# Reading the interface between a nanobody and RsfS

The nanobody in this study covers a mixed surface of the ribosomal silencing factor RsfS: the face of a β-sheet, a neighboring loop, a helical stretch and the C-terminal tail. Structures and changes in binding are all computed predictions, and none has been checked by experiment.

Target sequence: MQNEELVQLAVAALEDMKAKDITVIDVRGKTSVTDFMVIASGTSSRHVKSLADNVLEKVKEQGVRPIGSEGLDSGEWALLDLGDVVVHAMQVATRQFYDLERLWQGAEQSRAQHGGTQGYEPPDFDKE

Starting nanobody sequence: EVQLVESGGGLVQAGGSLRLSCVASGILFRVSVLAWYRQPPGNERDWVATILLEVTDYADSVKGRFTVSRDNAKNTLYLQMNSLEPEDTATYYCWDFANKIWGQGTLVTVSS

The two are predicted to dock like this:
Amino acid sequence: MQNEELVQLAVAALEDMKAKDITVIDVRGKTSVTDFMVIASGTSSRHVKSLADNVLEKVKEQGVRPIGSEGLDSGEWALLDLGDVVVHAMQVATRQFYDLERLWQGAEQSRAQHGGTQGYEPPDFDKE
Amino acid sequence: EVQLVESGGGLVQAGGSLRLSCVASGILFRVSVLAWYRQPPGNERDWVATILLEVTDYADSVKGRFTVSRDNAKNTLYLQMNSLEPEDTATYYCWDFANKIWGQGTLVTVSS
């Protein structure tokens, strides 16, 4: 399956389960690890888990074997390694706090201009 | 199942260098979002650096002095610390964002 077809399949699976704010980032110019990142938001832990499960189900139906998945148990941040596509399904607050898109769009250049480290503050240690 | 183990900490003179390692097991290391944090004595944990794929970002206090890298073949995350200062004294932890797992930490002490 071509990389763009795999992206479209993952996006369709996320849309099926009403994912919010689906963003596709082409990373081929900056890394050789994978070709695309797909980032999407869910409104609850259960919603994030269903987003991730549906992506896994739909890609498997098309003969893609995922390399692995993580974070489905907590449903805060599910990570799916599909090989040429990596999917991040995250709760809205988690996605806003960590701001992965800003990290990817030019962390060194953006950081030098802004002088900050927004979105990477420590997790709350007191509870977890 | 999921485990992160830091090592390489120790006592070092100001201006010196040290390389920390974080060996990961049970995670999708190739694509995981990983970070280094540090906890100075008597203080809260502070973010040091994050790596996503091959993209890195650093706290201003360490930028230019610290470098994060990883070896996917060894499932190991590295923190190269150069030009160390006494305020870099802390226990250093690696963190896996998706699994919400810390390592046990490795202590770095920088003497003046």
């Amino acid at each position: 399956m071509q990389n763009e077809e795999l992206v479209q399949l993952a996006v369709a699976a996320l849309e099926d389960m009403k994912a919010k704010d689906i963003t596709v980032i082409d990373v081929r110019g900056k890394t050789s690890v994978t070709d695309f990142m797909v980032i999407a938001s869910g409104t609850s832990s259960r919603h994030v888990k269903s987003l991730a499960d549906n992506v896994l189900e739909k890609v498997k139906e098309q003969g893609v074997r995922p390399i692995g998945s993580e974070g489905l148990d907590s449903g805060e941040w599910a990570l799916l390694d599909l090989g040429d596509v990596v999917v991040h399904a995250m709760q809205v607050a988690t996605r806003q706090f960590y701001d992965l898109e800003r990290l990817w769009q030019g962390a060194e250049q953006s950081r030098a201009q802004h002088g900050g480290t927004q979105g990477y503050e420590p997790p709350d240690f007191d509870k977890e | 199942e999921v485990q992160l183990v830091e090592s390489g900490g120790g006592l070092v003179q100001a201006g010196g260098s040290l390389r920390l390692s974080c060996v990961a097991s049970g995670i999708l290391f190739r694509v995981s979002v990983l970070a280094w944090y540090r906890q100075p004595p008597g203080n809260e944990r502070d973010w040091v650096a994050t790596i996503l794929l091959e993209v890195t970002d650093y706290a201003d206090s360490v930028k230019g002095r610290f470098t994060v890298s990883r070896d996917n073949a060894k499932n190991t995350l590295y923190l190269q610390m150069n030009s160390l200062e006494p305020e870099d004294t802390a226990t250093y932890y690696c963190w896996d964002f998706a699994n919400k797992i810390w390592g046990q930490g490795t202590l770095v002490t920088v003497s003046s």

Residues are numbered sequentially along each chain, not by an antibody scheme. At the start, the binder's CDR1 lies mainly on the sheet, CDR2 meets the loop and helix, and CDR3 reaches the target's W77, while framework residues meet the tail. Each variant is built on the running best and compared with it.

## S32F

What happens when S32 in the binder's CDR1 becomes phenylalanine?

The mutation is predicted to diminish binding. Serine only grazes the target's E70 and L79, whereas the ring rests against both. However, binder L28 loses its backbone hydrogen bond to E70, which may cost more than the new packing returns. The starting design remains the running best.

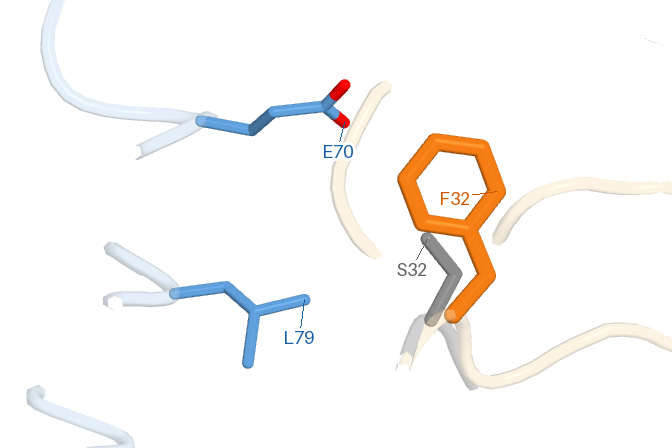
S32F beside target E70 and L79, with the old side chain in gray, the new one in orange and target residues in blue. Dashes in these pictures mark polar contacts in a single prediction; the discussion ignores those that don't recur across predictions.

## S32Y + V55F

How does tyrosine at binder position 32 fare together with phenylalanine at 55 in CDR2?

Predicted affinity stays about level, and neither mutation is kept. Binder L28 again loses its bond to target E70, but the tyrosine supplies a hydrogen bond of its own to that glutamate. F55 extends valine's contact with target W104 to V27, K30 and L103, while binder L52 and L53 lose touch with W104. Gains and losses may cancel.

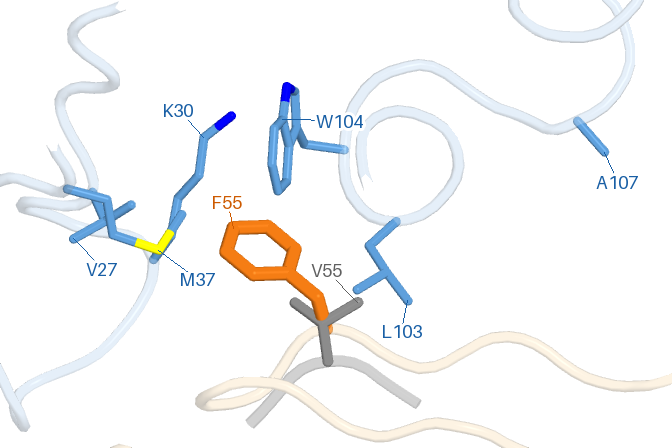
V55F with target V27, K30, M37, L103, W104 and A107.

## Y58L + W95F

What follows from placing leucine at 58 in the binder's CDR2 and phenylalanine at 95 in CDR3?

The prediction is essentially unchanged, so the pair is set aside. Y58 hardly meets target R111, and L58 forms a backbone hydrogen bond to it. F95 rests on target P123 just as tryptophan does, which suggests that this contact does not need the larger ring.

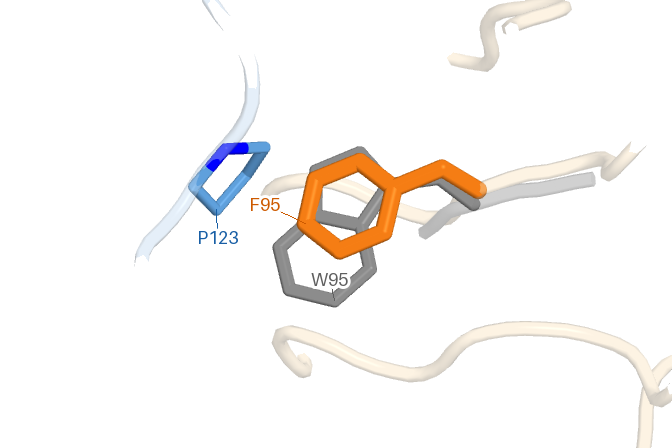
W95F next to target P123.

## D57N + A98P

What is the effect of asparagine at 57 in the binder's CDR2 with proline at 98 in CDR3?

This variant comes out ahead in the prediction and becomes the running best. D57 forms a salt bridge with target R111. N57 gives that up, touches G106 and hydrogen-bonds to the backbone of target L103 and A107. An amide can donate hydrogen bonds to backbone carbonyls, which a carboxylate cannot, so it plausibly suits this helix. Proline keeps alanine's contact with target W77. Either mutation could be responsible.

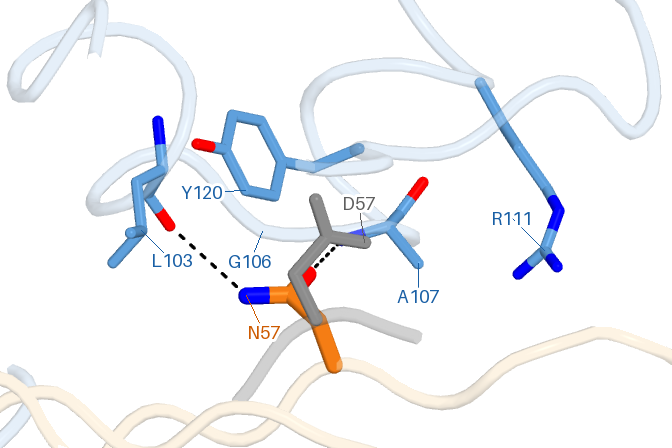
D57N among target L103, G106, A107, R111 and Y120.

## E54I + P98W

How does the binder respond to isoleucine at 54 in CDR2 and tryptophan at 98?

The pair is predicted to impair binding severely and is dropped. In the running best, E54 hydrogen-bonds to target T31 and the backbone of target S32, while P98 sits against W77. Isoleucine cannot make such side-chain bonds, and tryptophan is far bulkier than proline. The variant yields no reliable bound structure, so both explanations remain conjecture.

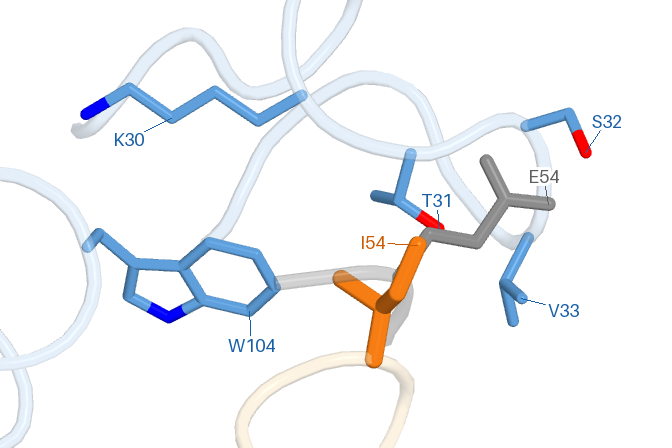
E54I with target K30, T31, S32, V33 and W104.

## L28Y + L53I

What if the binder's L28 in CDR1 becomes tyrosine and L53 in CDR2 becomes isoleucine?

Predicted affinity falls sharply, and both leucines stay. L28 lies across target G68, S69, E70 and L79, with a backbone hydrogen bond to E70. Tyrosine retains only G68, turning toward I67 and D81. L53 touches target V27, T31, V33, T34 and W104, but isoleucine reaches only V33 and W104. Both patches seem to fit less well, and the loss cannot be assigned to one.

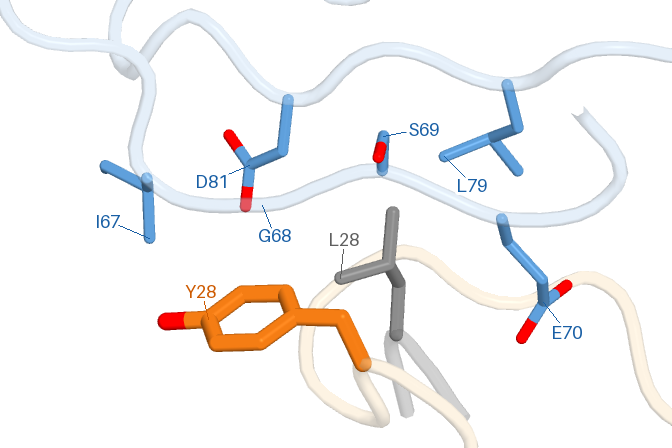
L28Y with target I67, G68, S69, E70, L79 and D81.

## V31F + E54Q

What do phenylalanine at 31 in CDR1 and glutamine at 54 do for the binder?

The combination is computed to be strongly unfavorable and is discarded. V31 nestles against target L79, D81 and V86. Phenylalanine adds target V33 and T34, but binder R30 loses its hydrogen bonds to the backbone of target V33 and G83, a possible sign of crowding. Q54 keeps the bond to target T31 while losing glutamate's contacts with target S32 and V33.

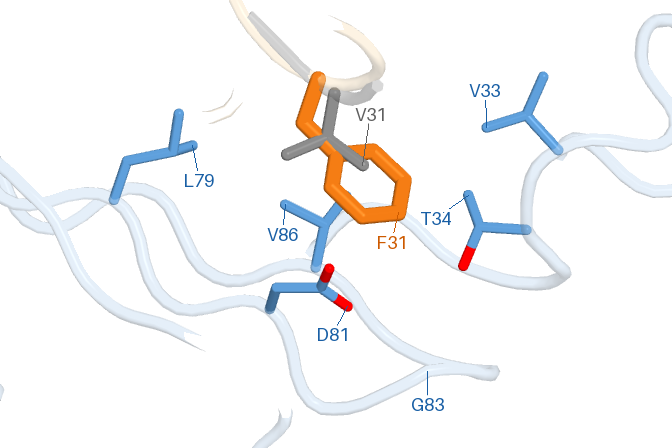
V31F amid target V33, T34, L79, D81, G83 and V86.

## L52E + V55L

How do glutamate at 52 and leucine at 55, both in the binder's CDR2, affect the complex?

The variant comes out behind in the prediction and is not kept. L52 contacts target M37, L103 and W104, whereas glutamate meets only W104, with a hydrogen bond. L55 adds target L103 to valine's contact with W104. The binder also shifts, and its W47 leaves target Y120 and E121. A charge may be unwelcome in this hydrophobic patch, though L55 could contribute too.

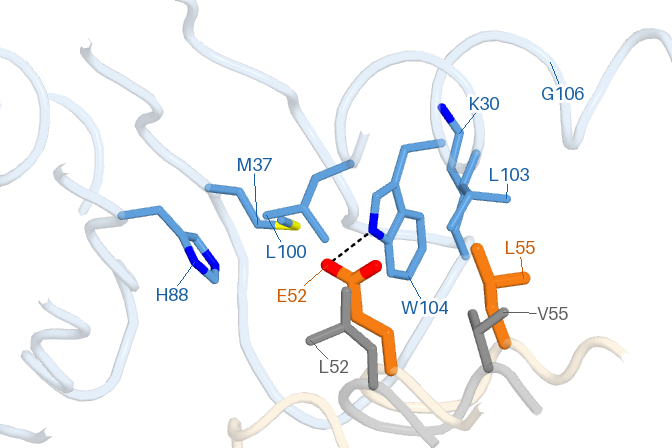
L52E and V55L with target K30, M37, H88, L100, L103, W104 and G106.

## P98L

What does leucine do in place of proline at binder position 98?

It is predicted to boost binding, and this variant takes over as the running best, with N57 retained. Proline touches only target W77, but leucine reaches E70 and L79 as well. A flexible aliphatic side chain probably fills the space among these sheet residues more completely. With no accompanying mutation, the gain belongs to this position.

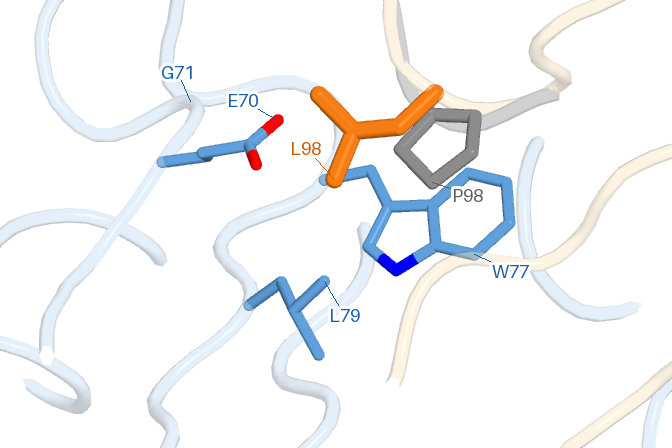
P98L with target E70, G71, W77 and L79.

## L52S

What happens with serine at binder position 52?

Predicted affinity barely moves, and leucine stays. Serine gives up target M37 and L103 but keeps W104 and hydrogen-bonds to it. Meanwhile binder L53 picks up M37 and binder V55 picks up L103, so the neighbors may compensate. Evidently this position need not be hydrophobic, which hints that the earlier glutamate's charge or size, or its partner mutation, mattered more than the missing leucine.

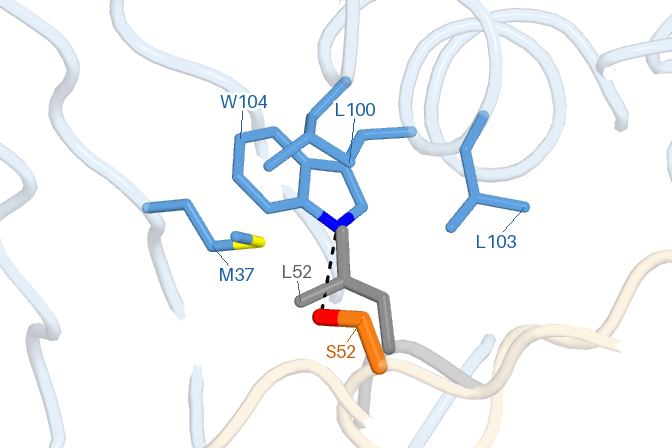
L52S with target M37, L100, L103 and W104.

## L98H

How does histidine compare with leucine at binder position 98?

Histidine is computed to be unfavorable, so L98 remains. The ring keeps target E70 and W77, adds A78 and hydrogen-bonds to the W77 backbone, but loses L79. A flat, polar ring seems to suit this spot less well than leucine, even with the extra bond.

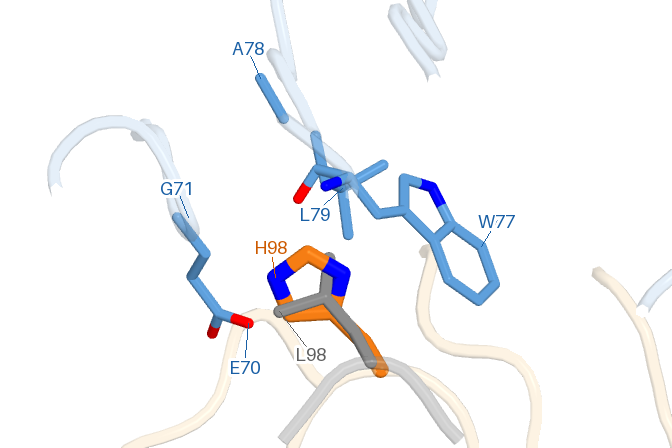
L98H with target E70, G71, W77, A78 and L79.

## V31L + L98P

What results from leucine at binder position 31 combined with a return to proline at 98?

This variant lands far behind in the prediction and is not adopted. L31 keeps target D81 and V86 but trades L79 for V33. Proline also lets go of L79, so neither position now touches it. Undoing P98L probably accounts for part of the drop, and the longer side chain at 31 may add to it.

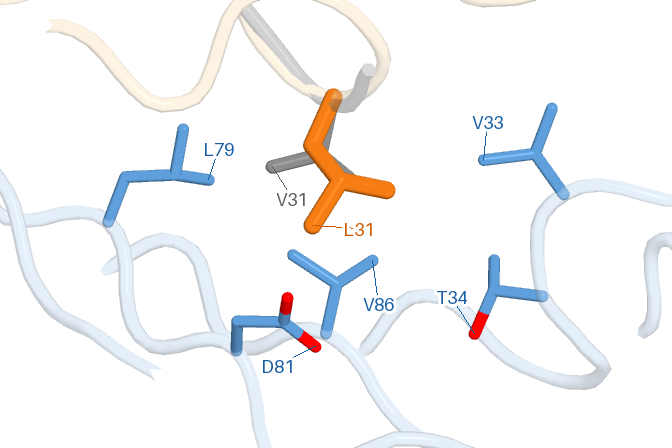
V31L with target V33, T34, L79, D81 and V86.

## L53Y

What does tyrosine do at binder position 53?

It makes no clear difference to predicted binding and is not carried forward. The ring preserves leucine's contacts with target T31, V33, T34 and W104, missing only V27. Next door, binder E54 loses its hold on target S32 and V33. The site appears to have room for an aromatic side chain without rewarding it.

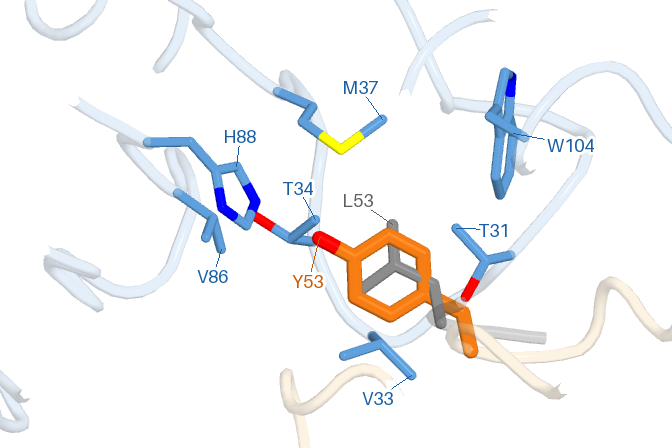
L53Y with target T31, V33, T34, M37, V86, H88 and W104.

## S32F + E54M

How does the binder fare with phenylalanine at 32 and methionine at 54?

The pair is predicted to diminish binding greatly, leaving the running best in place. F32 again packs against target E70 and L79, while binder L28 loses both its bond to E70 and its contact with L79. Methionine still touches target T31 and V33 but makes neither of glutamate's hydrogen bonds. S32F alone had a milder effect on an earlier design, so E54M may deepen the loss.

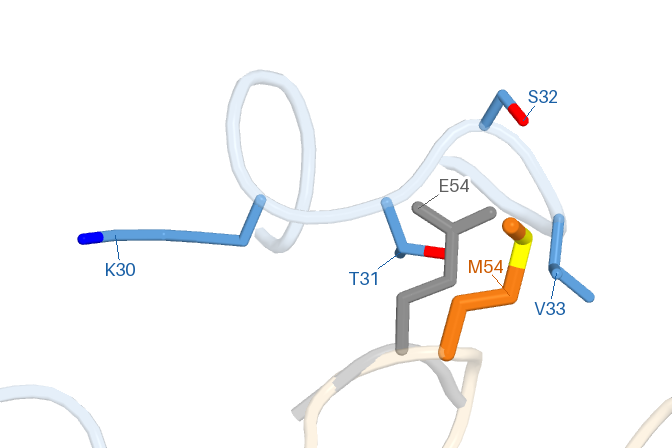
E54M with target K30, T31, S32 and V33.

## R30T

What happens when R30 in the binder's CDR1 is shortened to threonine?

Predicted binding holds roughly steady, and arginine is retained. R30 forms a salt bridge with target D81 and hydrogen bonds to the backbone of target V33 and G83. Threonine only brushes V33 and D81. The contacts do not explain why so little changes, but the result warns against blaming earlier drops on lost R30 bonds alone.

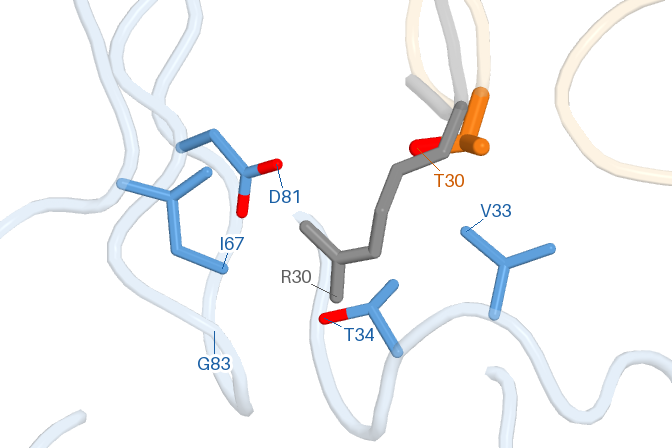
R30T with target V33, T34, I67, D81 and G83.

## W95I + F97Y

What is the effect of isoleucine at 95 and tyrosine at 97 in the binder's CDR3?

Together they are predicted to improve binding, and both join the running best. I95 keeps the contact that W95 now makes with target F125. Y97 retains phenylalanine's contacts with target W77 and Y98, exchanges P122 for P123 and F125, and gains a backbone hydrogen bond to Y98. Binder Y37 also bonds to the backbone of target P123. The smaller residue at 95 may let the tail settle against Y97, although neither mutation is tested alone.

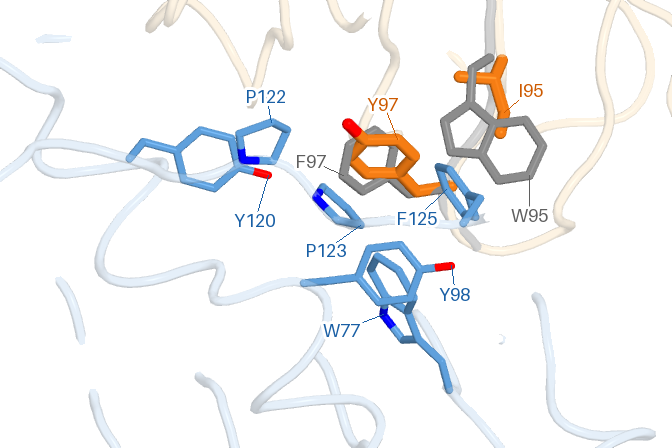
W95I and F97Y with target W77, Y98, Y120, P122, P123 and F125.

## L98F

What does phenylalanine do at binder position 98?

Predicted affinity falls steeply, and leucine is kept. The ring makes all of leucine's contacts, with target E70, W77 and L79, and adds G71 and A78. Yet binder N99 loses its hydrogen bond to E70, and binder V33 parts from target L100. The rigid ring is probably too bulky, disturbing its neighbors even as it touches more of the target.

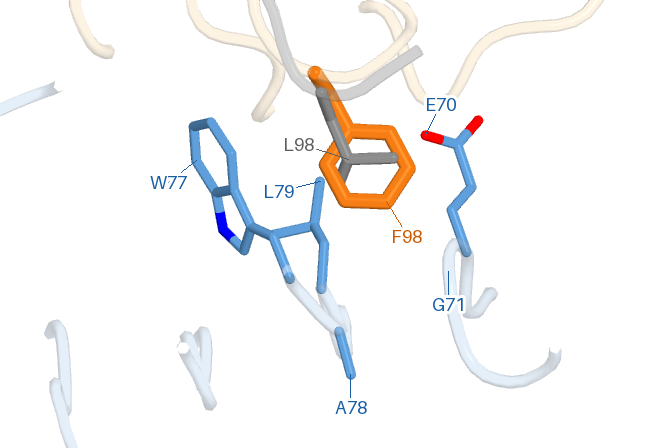
L98F with target E70, G71, W77, A78 and L79.

## What RsfS wants from a binder

The best design overall carries D57N + W95I + F97Y + A98L relative to the start. It comes out far ahead of the starting nanobody in the prediction, and its interface is modelled with confidence.

Final sequence: EVQLVESGGGLVQAGGSLRLSCVASGILFRVSVLAWYRQPPGNERDWVATILLEVTNYADSVKGRFTVSRDNAKNTLYLQMNSLEPEDTATYYCIDYLNKIWGQGTLVTVSS

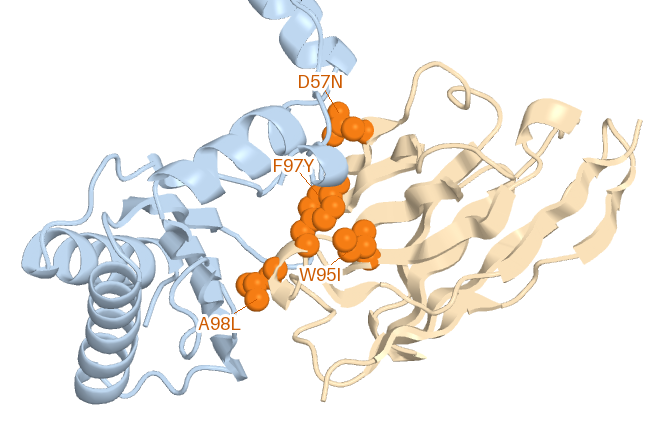
The final complex, with the target in pale blue, the binder in pale orange and side chains that differ from the start as orange spheres.

On the sheet, the predictions favor modest aliphatic side chains around target L79. The clearest case is leucine at binder position 98, which beats proline, histidine and phenylalanine. Binder L28 and V31 also appear worth keeping, as do the hydrogen bonds from binder L28 and N99 to target E70.

At the target's loop, the predictions favor binder E54 bonding to T31. Every variant that replaces it does much worse, though each carries a second mutation. Along the helix, they favor nonpolar contact with target L103 and W104, with binder N57 bonding to the backbone. Toward the tail, they favor binder I95 and Y97 together against target F125.

Binder positions 30, 52 and 53 tolerate threonine, serine and tyrosine respectively, without predicted gain. The predictions argue against rings at 98 and phenylalanine at 32 and, less certainly, against extra bulk at 28 or 31 and a negative charge at 52. On this surface, added contacts often fail to help when they displace those of a neighbor.